Client: The target is an intradiol ring-cleavage dioxygenase domain-containing protein from the Bacteroidota/Chlorobiota group.

Target sequence: MSITESQDLPPSGKPPAAISWMTKLVSDDEAGEPLIVTGTVYAPDGKKPLEGVVMYVYQTDASGVYNRTDRSWQRPRLRGWVKTDAGGRYEIHTIKPGSYPGSKNPAHIHATVTLPGGVERWIDEFLFDGDPFLSEMDRAQANEGDFSNVMRIHRGVDGILRCVRNIKLNAK

Starting minibinder: MRVTLIVTREGDELRVRALVGDQLRDIEPIDIYKRHGRLTLEFSEAEFNRVVGINVDDYEITVTSSRRDGDTLFIDLDLRRIN

Here is the predicted structure of the unmutated complex.
Amino acid sequence: MSITESQDLPPSGKPPAAISWMTKLVSDDEAGEPLIVTGTVYAPDGKKPLEGVVMYVYQTDASGVYNRTDRSWQRPRLRGWVKTDAGGRYEIHTIKPGSYPGSKNPAHIHATVTLPGGVERWIDEFLFDGDPFLSEMDRAQANEGDFSNVMRIHRGVDGILRCVRNIKLNAK
Amino acid sequence: MRVTLIVTREGDELRVRALVGDQLRDIEPIDIYKRHGRLTLEFSEAEFNRVVGINVDDYEITVTSSRRDGDTLFIDLDLRRIN
């Protein structure tokens, strides 16, 4: 069951001192389907790429579990930070997350963004087109043009899943 | 029946508690995230039923208000029995 409200209280993780535009959330032997997520972060006008935006991302493993110790969802094993490059670009190397066991929640990657000198805030999670648990509202957002959070997945000739999400920041 | 969810940022973690009557109880969400521009707290029905002491199938649950005070978010719920 879900409780939804309009106020925001993002996590306040401490990023590493050095953050690249690319990060790898998994070791090469992590179970699951290898996945590369790419995209560009834009200002609210949807046109100006933004350099220096820090994005925190975290996800479940292929079995839909964040961590096999205490406080699983608050200390995700698969997590990392990226900082957008001069073209506003980011790249995340991971595996496709599993849905939570015994839940009808779609597979997803959580994210926050922090602008230079700004405060950390949530953005809508990364979702995967074709997921059987997507709501009708999520599927409708897949058709919202260049800034949808519902990503199409393509398998490359190398066997790696690839998807793109361009992010338009809110003016507020 | 009124329940307040209390979400507190403690370092790099979020702690969620439910104020049920005068009793403050820890409640563990499955997840907390933003969906469709709104903060969403996801609970299993079993966990919510256990902590609040209801069967969610018998209630209509409505967010009546919310407020943020620094690192703490208060979400007021109205639970109205429907059968």

Consultant: Every structure and binding effect here is a model's prediction, not a measurement.

Client: In the binder, Glu13 forms salt bridges with the target's Arg71 and Arg75, Glu28 hydrogen-bonds to its Trp73, Ile30 meets its Tyr100, and Ser66 hydrogen-bonds to its Glu5 and Gln7. Could E13D+E28R+I30V+S66V weaken the interaction?

Consultant: Yes, it likely weakens it greatly, and no reliable binding mode emerges. Valine lacks serine's hydroxyl, but blame can't be assigned to one edit.

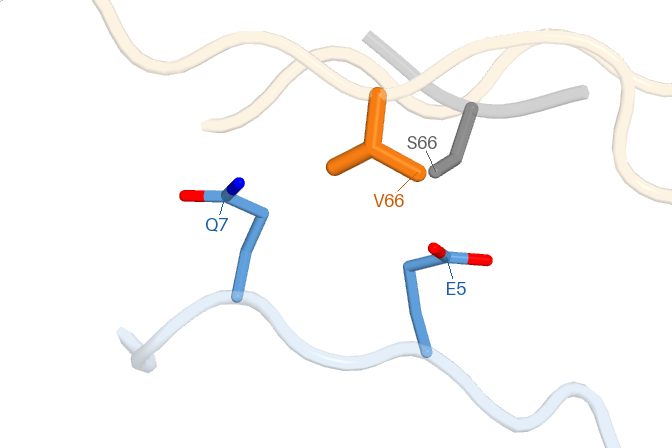
S66V is shown near the target's Glu5 and Gln7, with the old side chain gray, the new one orange and target residues blue. Throughout, dashed lines are the polar contacts of just the one model drawn; only those that persist from model to model count as bonds in the text.

Client: Binder Asp31 hydrogen-bonds to the target's Tyr66, Tyr100, His108 and His110, while binder Leu77 touches its Ile3. Assess whether D31M+L77V damages binding.

Consultant: It doesn't; predicted binding is stable, so the baseline stays. Met31 rests against the target's Tyr66, Trp73 and Tyr100, and Val77 still reaches Ile3. Aromatic packing may offset the lost hydrogen bonds.

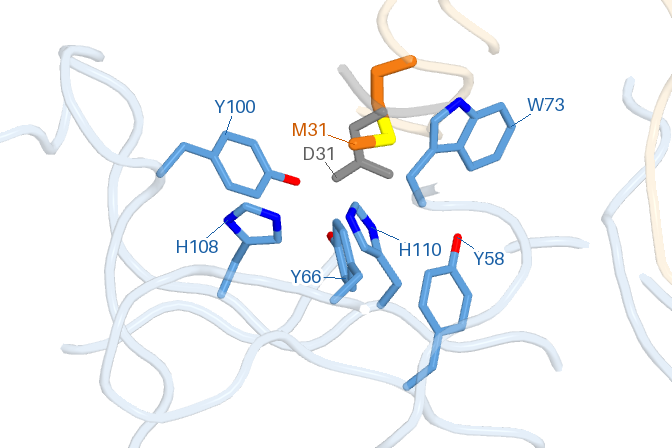
D31M is shown among the target's Tyr66, Trp73, Tyr100, His108 and His110.

Client: Binder Arg35 forms a salt bridge with the target's Glu125 and a hydrogen bond with its Asn105. Any binding penalty from R35Y?

Consultant: Yes, a large predicted penalty, leaving the binder's placement uncertain. Tyrosine probably can't replace the positive charge facing Glu125.

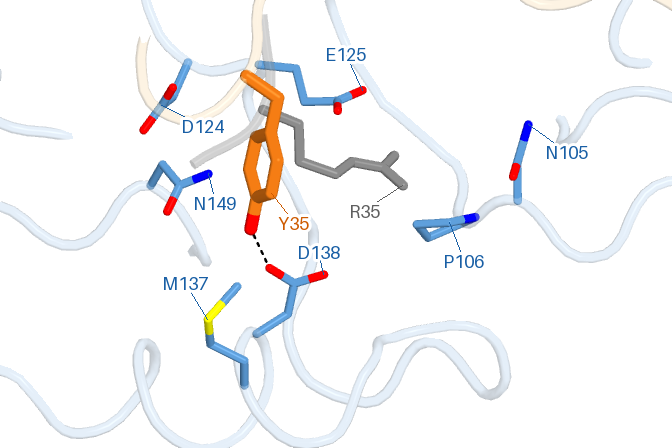
R35Y is shown near the target's Asn105, Asp124 and Glu125.

Client: The binder's helical Phe48 lies against the target's Met1. Tell me whether F48W binds better or worse than the baseline.

Consultant: Neither; predicted binding looks about equal, and the edit isn't kept. Trp48 also covers Met1, suggesting that either aromatic ring serves.

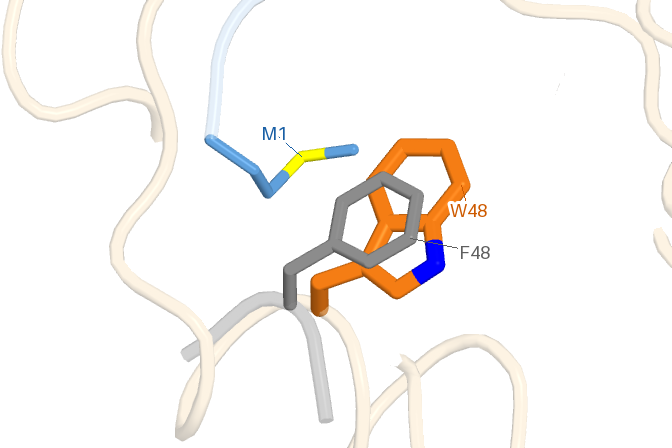
F48W is shown beside the target's Met1.

Client: Binder Arg38 leans on the target's Thr4 and Glu5. Could R38K weaken the interaction?

Consultant: Unlikely; it should stay similar, so the baseline stands. Lys38 retains the Thr4 contact, which seems not to need arginine specifically.

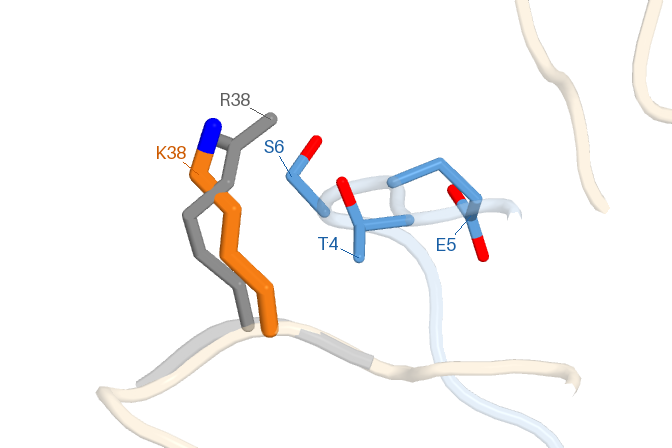
R38K is shown with the target's Thr4, Glu5 and Ser6.

Client: Binder Arg9 hydrogen-bonds to the target's Ser12, and binder Glu28 to its Trp73. Assess whether R9E+E28I damages binding.

Consultant: It does; predicted binding suffers badly, with no trustworthy arrangement. One edit reverses a charge and the other removes a hydrogen-bond acceptor; either could be responsible.

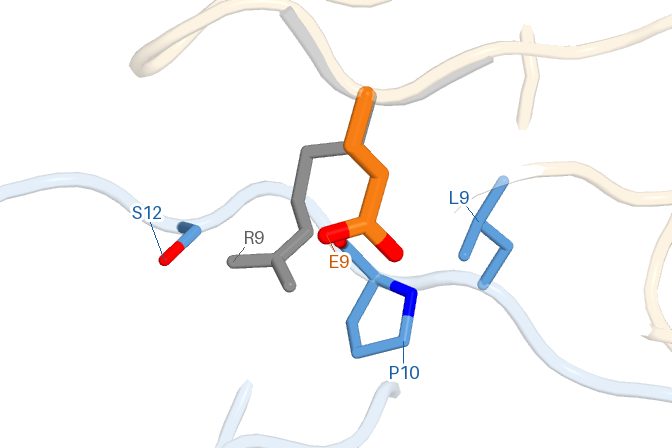
R9E, laid onto the earlier design's pose, is shown near the target's Leu9, Pro10 and Ser12.

Client: Binder Glu42 only grazes the target's Met1, Ser2 and Asn105. Any binding penalty from E42T?

Consultant: Yes, a penalty is predicted, and the docking becomes uncertain. Such faint contacts don't explain it.

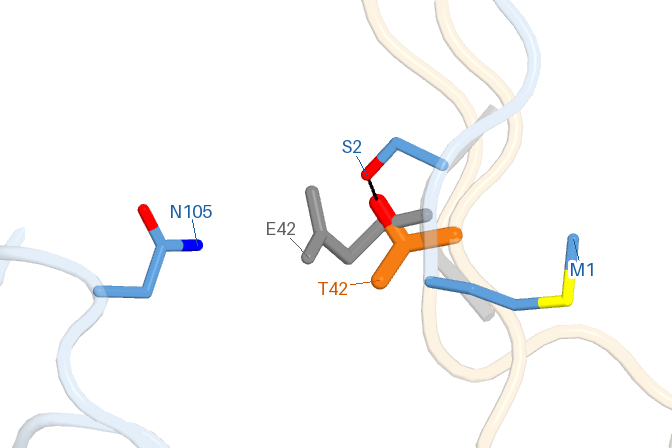
E42T is shown near the target's Met1, Ser2 and Asn105.

Client: Binder Glu28 and Ile32 both meet the target's Trp73, through a hydrogen bond and packing respectively. Tell me whether E28V+I32Y binds better or worse than the baseline.

Consultant: Worse in the prediction, with no dependable placement. Valine's side chain can't hydrogen-bond and tyrosine may crowd Trp73, but their effects aren't separable.

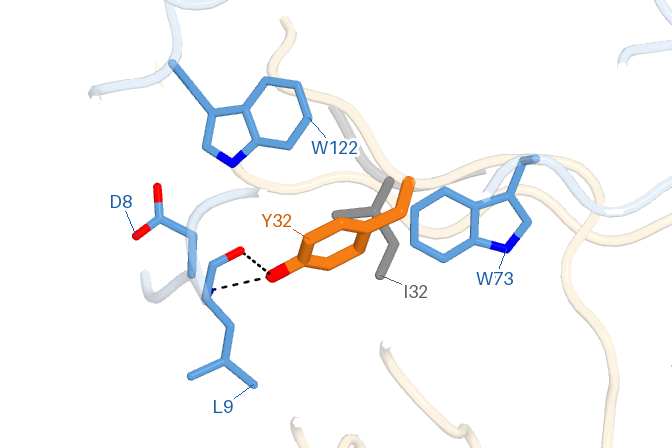
I32Y is shown with the target's Asp8, Leu9, Trp73 and Trp122.

Client: Could I32A alone, trimming that binder side chain beside the target's Trp73, weaken the interaction?

Consultant: Yes, it likely weakens it, and the modelled complex becomes unreliable. Isoleucine's size and shape probably suit the indole ring better.

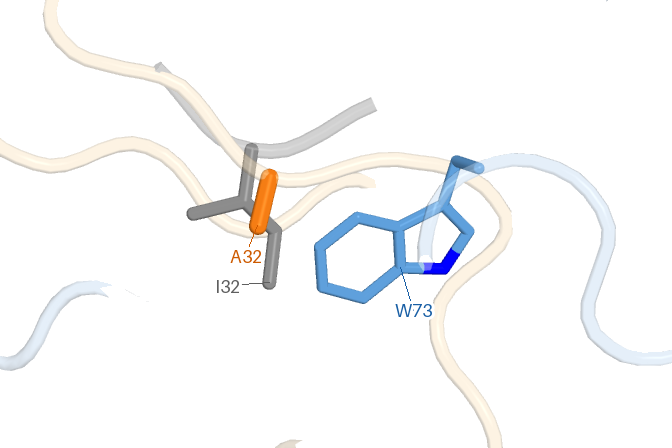
I32A is shown beside the target's Trp73.

Client: In the binder, Leu41 pairs backbones with the target's Ile3, Glu42 skims its Ser2, Phe48 covers its Met1, and Arg68 hydrogen-bonds to its Asp8 backbone. Assess whether L41I+E42Q+F48R+R68G damages binding.

Consultant: It does; predicted binding suffers severely, without a convincing pose. Putting charge beside Met1 or flexible glycine in a strand could hurt, though neither is isolated.

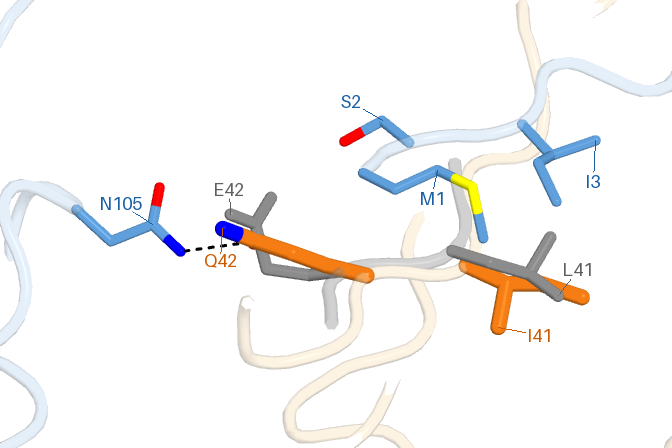
E42Q and L41I are shown near the target's Met1, Ser2, Ile3 and Asn105.

Client: Binder Glu13 pairs with the target's Arg71 and Arg75, Arg38 touches its Thr4 and Glu5, and Leu39 meets its Glu5 and Gln7. Binder Asn55 has no lasting contact. Any binding penalty from E13M+R38L+L39F+N55D?

Consultant: None; it's a predicted bonus, and this becomes the baseline. Met13 lies against the target's Gln74 and Arg75, and Leu38 against Thr4. Phe39 keeps the backbone bond to Glu5 and now reaches Asp8 and Trp122, while Asp55 stays clear. Added packing may outweigh the lost salt bridges, but no single edit earns the credit.

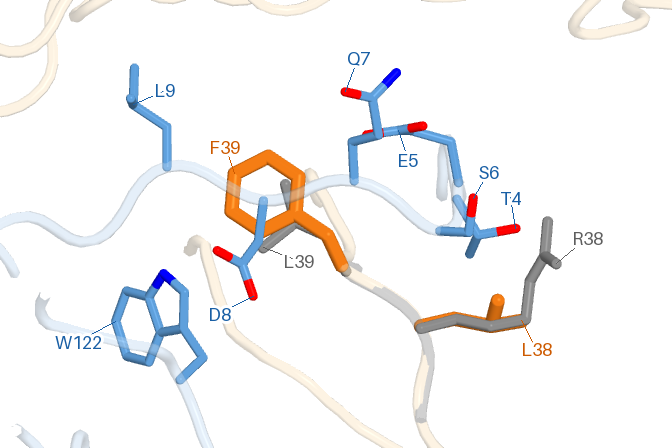
L39F and R38L are shown with the target's Thr4, Glu5, Asp8 and Trp122.

Client: Binder Arg9 now hydrogen-bonds to the target's Ser12 backbone, and binder Glu28 just brushes its Trp73. Tell me whether R9M+E28D binds better or worse than the baseline.

Consultant: Much worse, by prediction. Met9 touches Ser12 without the hydrogen bond, and the shorter Asp28 has no steady contact. Either loss might matter.

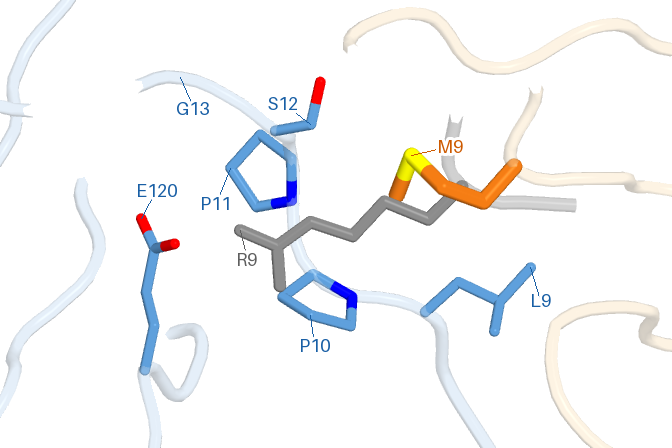
R9M is shown beside the target's Leu9, Pro10, Pro11 and Ser12.

Client: In this baseline, binder Glu42 hydrogen-bonds to the target's Asn105. Could E42Q weaken the interaction?

Consultant: Yes, it likely weakens it. Gln42 loses that bond and only skims the target's Met1 and Ser2, while binder Leu14 slips off the target's Trp73. Glutamine can hydrogen-bond too, so the cost may depend on its surroundings.

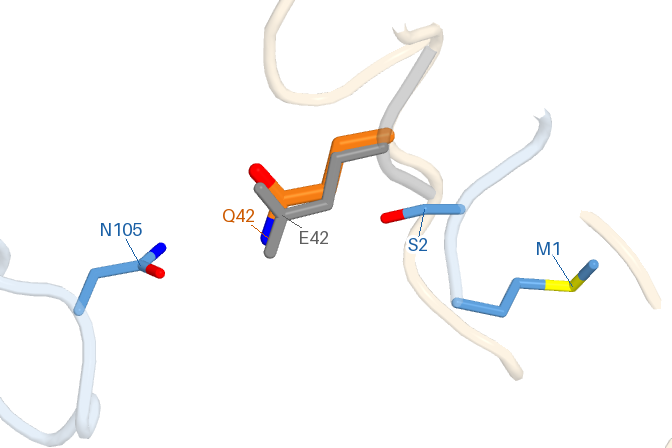
E42Q is shown near the target's Met1, Ser2 and Asn105.

Client: Binder Val7 nestles against the target's Leu9. Assess whether V7Y damages binding.

Consultant: It does; predicted binding suffers heavily. Tyr7 still touches Leu9, but binder Arg68 and Leu73 no longer do. The larger ring probably disrupts a snug hydrophobic cluster.

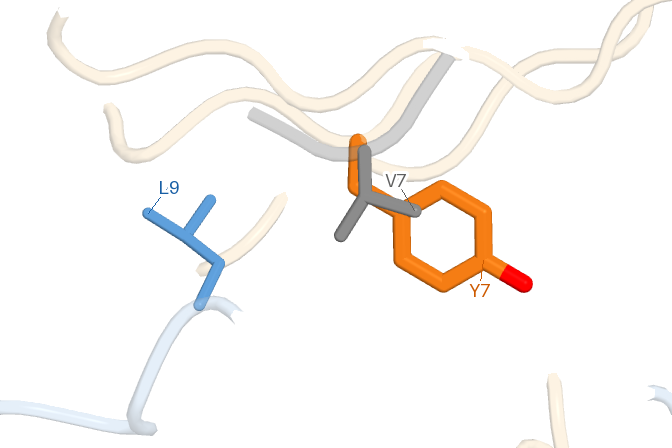
V7Y is shown beside the target's Leu9.

Client: Binder Arg9 and Arg68 hydrogen-bond to the target's backbone at Ser12 and Asp8, Arg35 pairs with its Glu125, and Ser66 bonds to its Glu5 and Gln7. Any binding penalty from R9T+R35N+S66L+R68D?

Consultant: Yes, a steep predicted penalty, with no credible docking. Losing positive charge near acidic target residues is a plausible cause, as is losing the serine hydroxyl.

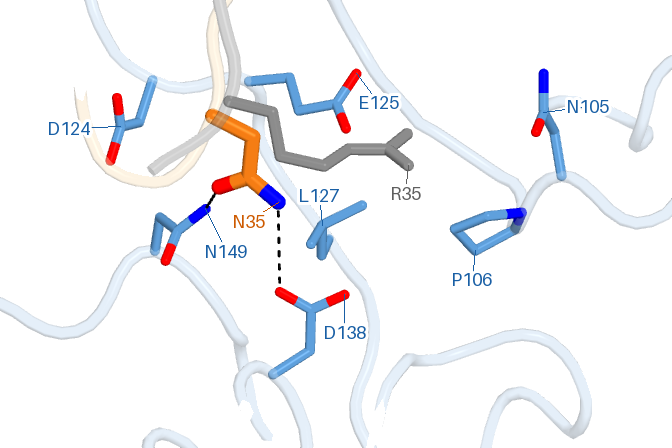
R35N is shown near the target's Asn105, Pro106, Asp124 and Glu125.

Client: Binder Tyr33 rests on the target's His110. Tell me whether Y33A binds better or worse than the baseline.

Consultant: Better in the prediction, making it the new baseline. Ala33 hardly reaches the target's His110, Trp122 or Glu125, while binder Lys34 gains contact with its Asp124. Removing the ring may let this strand settle more comfortably.

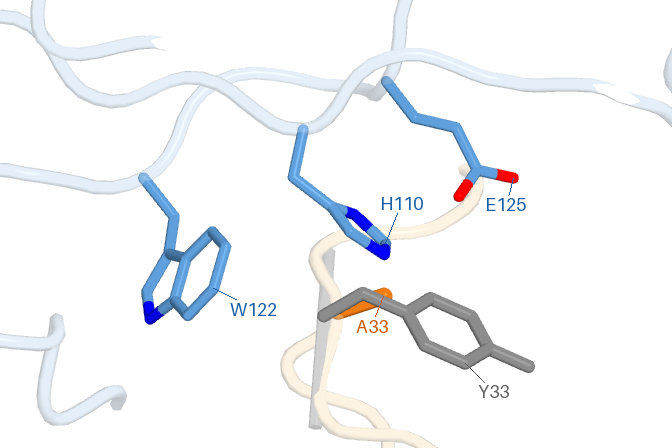
Y33A is shown near the target's His110, Trp122 and Glu125.

Client: Binder Ile32 still touches the target's Trp73, and binder Glu42 bonds to its Asn105. Could I32V+E42Q weaken the interaction?

Consultant: Yes, it likely weakens it greatly. Both contacts survive, though binder Lys34 loses the target's Asp124. Valine may cover Trp73 less well, but the contacts hardly explain so large a drop.

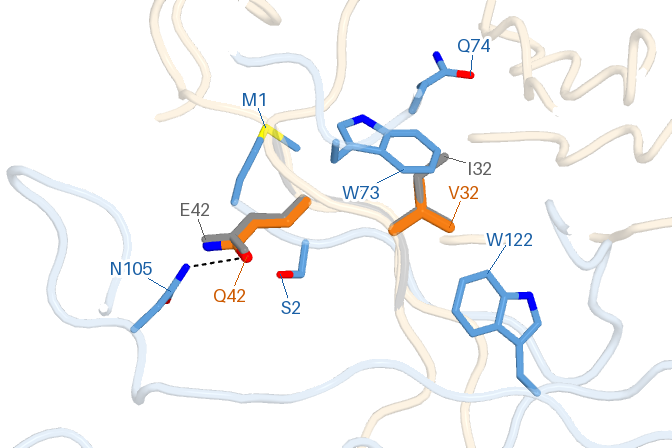
I32V and E42Q are shown with the target's Trp73, Asn105 and Trp122.

Client: Binder Arg9 touches the target's Leu9 and Ser12 and hydrogen-bonds to its Pro10 backbone, while binder Glu42 bonds to its Asn105. Assess whether R9N+E42Q damages binding.

Consultant: It doesn't; predicted binding improves, and both edits are kept. Asn9 retains the Leu9 contact and Pro10 bond, and Gln42 holds Asn105. Compact asparagine may suit this loop, but E42Q alone hurt an earlier baseline, and the contacts don't reveal why the pair helps.

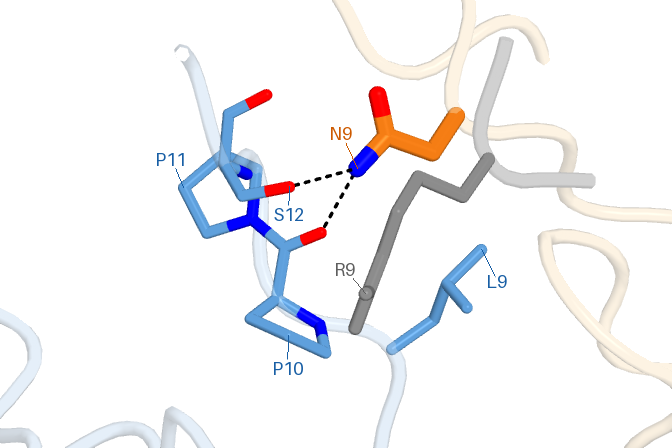
R9N is shown beside the target's Leu9, Pro10, Pro11 and Ser12.

Client: Which design is best overall?

Consultant: This last baseline, carrying R9N+E13M+Y33A+R38L+L39F+E42Q+N55D. It is predicted to bind far better than the start, with a confidently modelled interface.

Final sequence: MRVTLIVTNEGDMLRVRALVGDQLRDIEPIDIAKRHGLFTLQFSEAEFNRVVGIDVDDYEITVTSSRRDGDTLFIDLDLRRIN

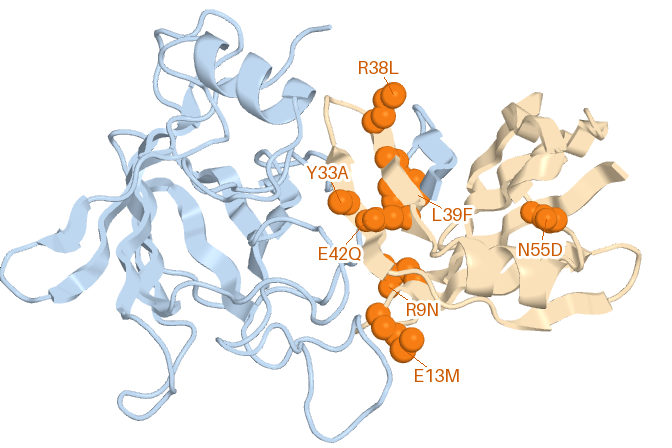
The final complex is shown with the target pale blue, the binder pale orange and side chains differing from the start as orange spheres.

Client: What does this target want from a binder?

Consultant: The predictions favor a strand pairing with the target's N-terminus, through the backbones of binder Phe39, Leu41 and Phe43. Hydrophobic side chains back this up: binder Leu5 and Leu77 on the target's Ile3, an aromatic at binder position 48 on its Met1, and compact Val7 on its Leu9.

They also favor binder Lys34 and Arg35 as positive partners for the target's Asp8 and Glu125, and a small residue at binder position 33. Binder Ile32 is worth keeping, although its Trp73 contact drops out of the final model.

Hydrogen-bonding side chains look preferable at binder positions 9, 28, 66 and 68, though that evidence comes from combined edits. Binder positions 13, 31 and 38 appear to tolerate nonpolar replacements, while Gln42 depends on context.

The predictions argue against bulky rings at binder positions 7, 33 and 35, shrinking Ile32, and threonine at binder position 42.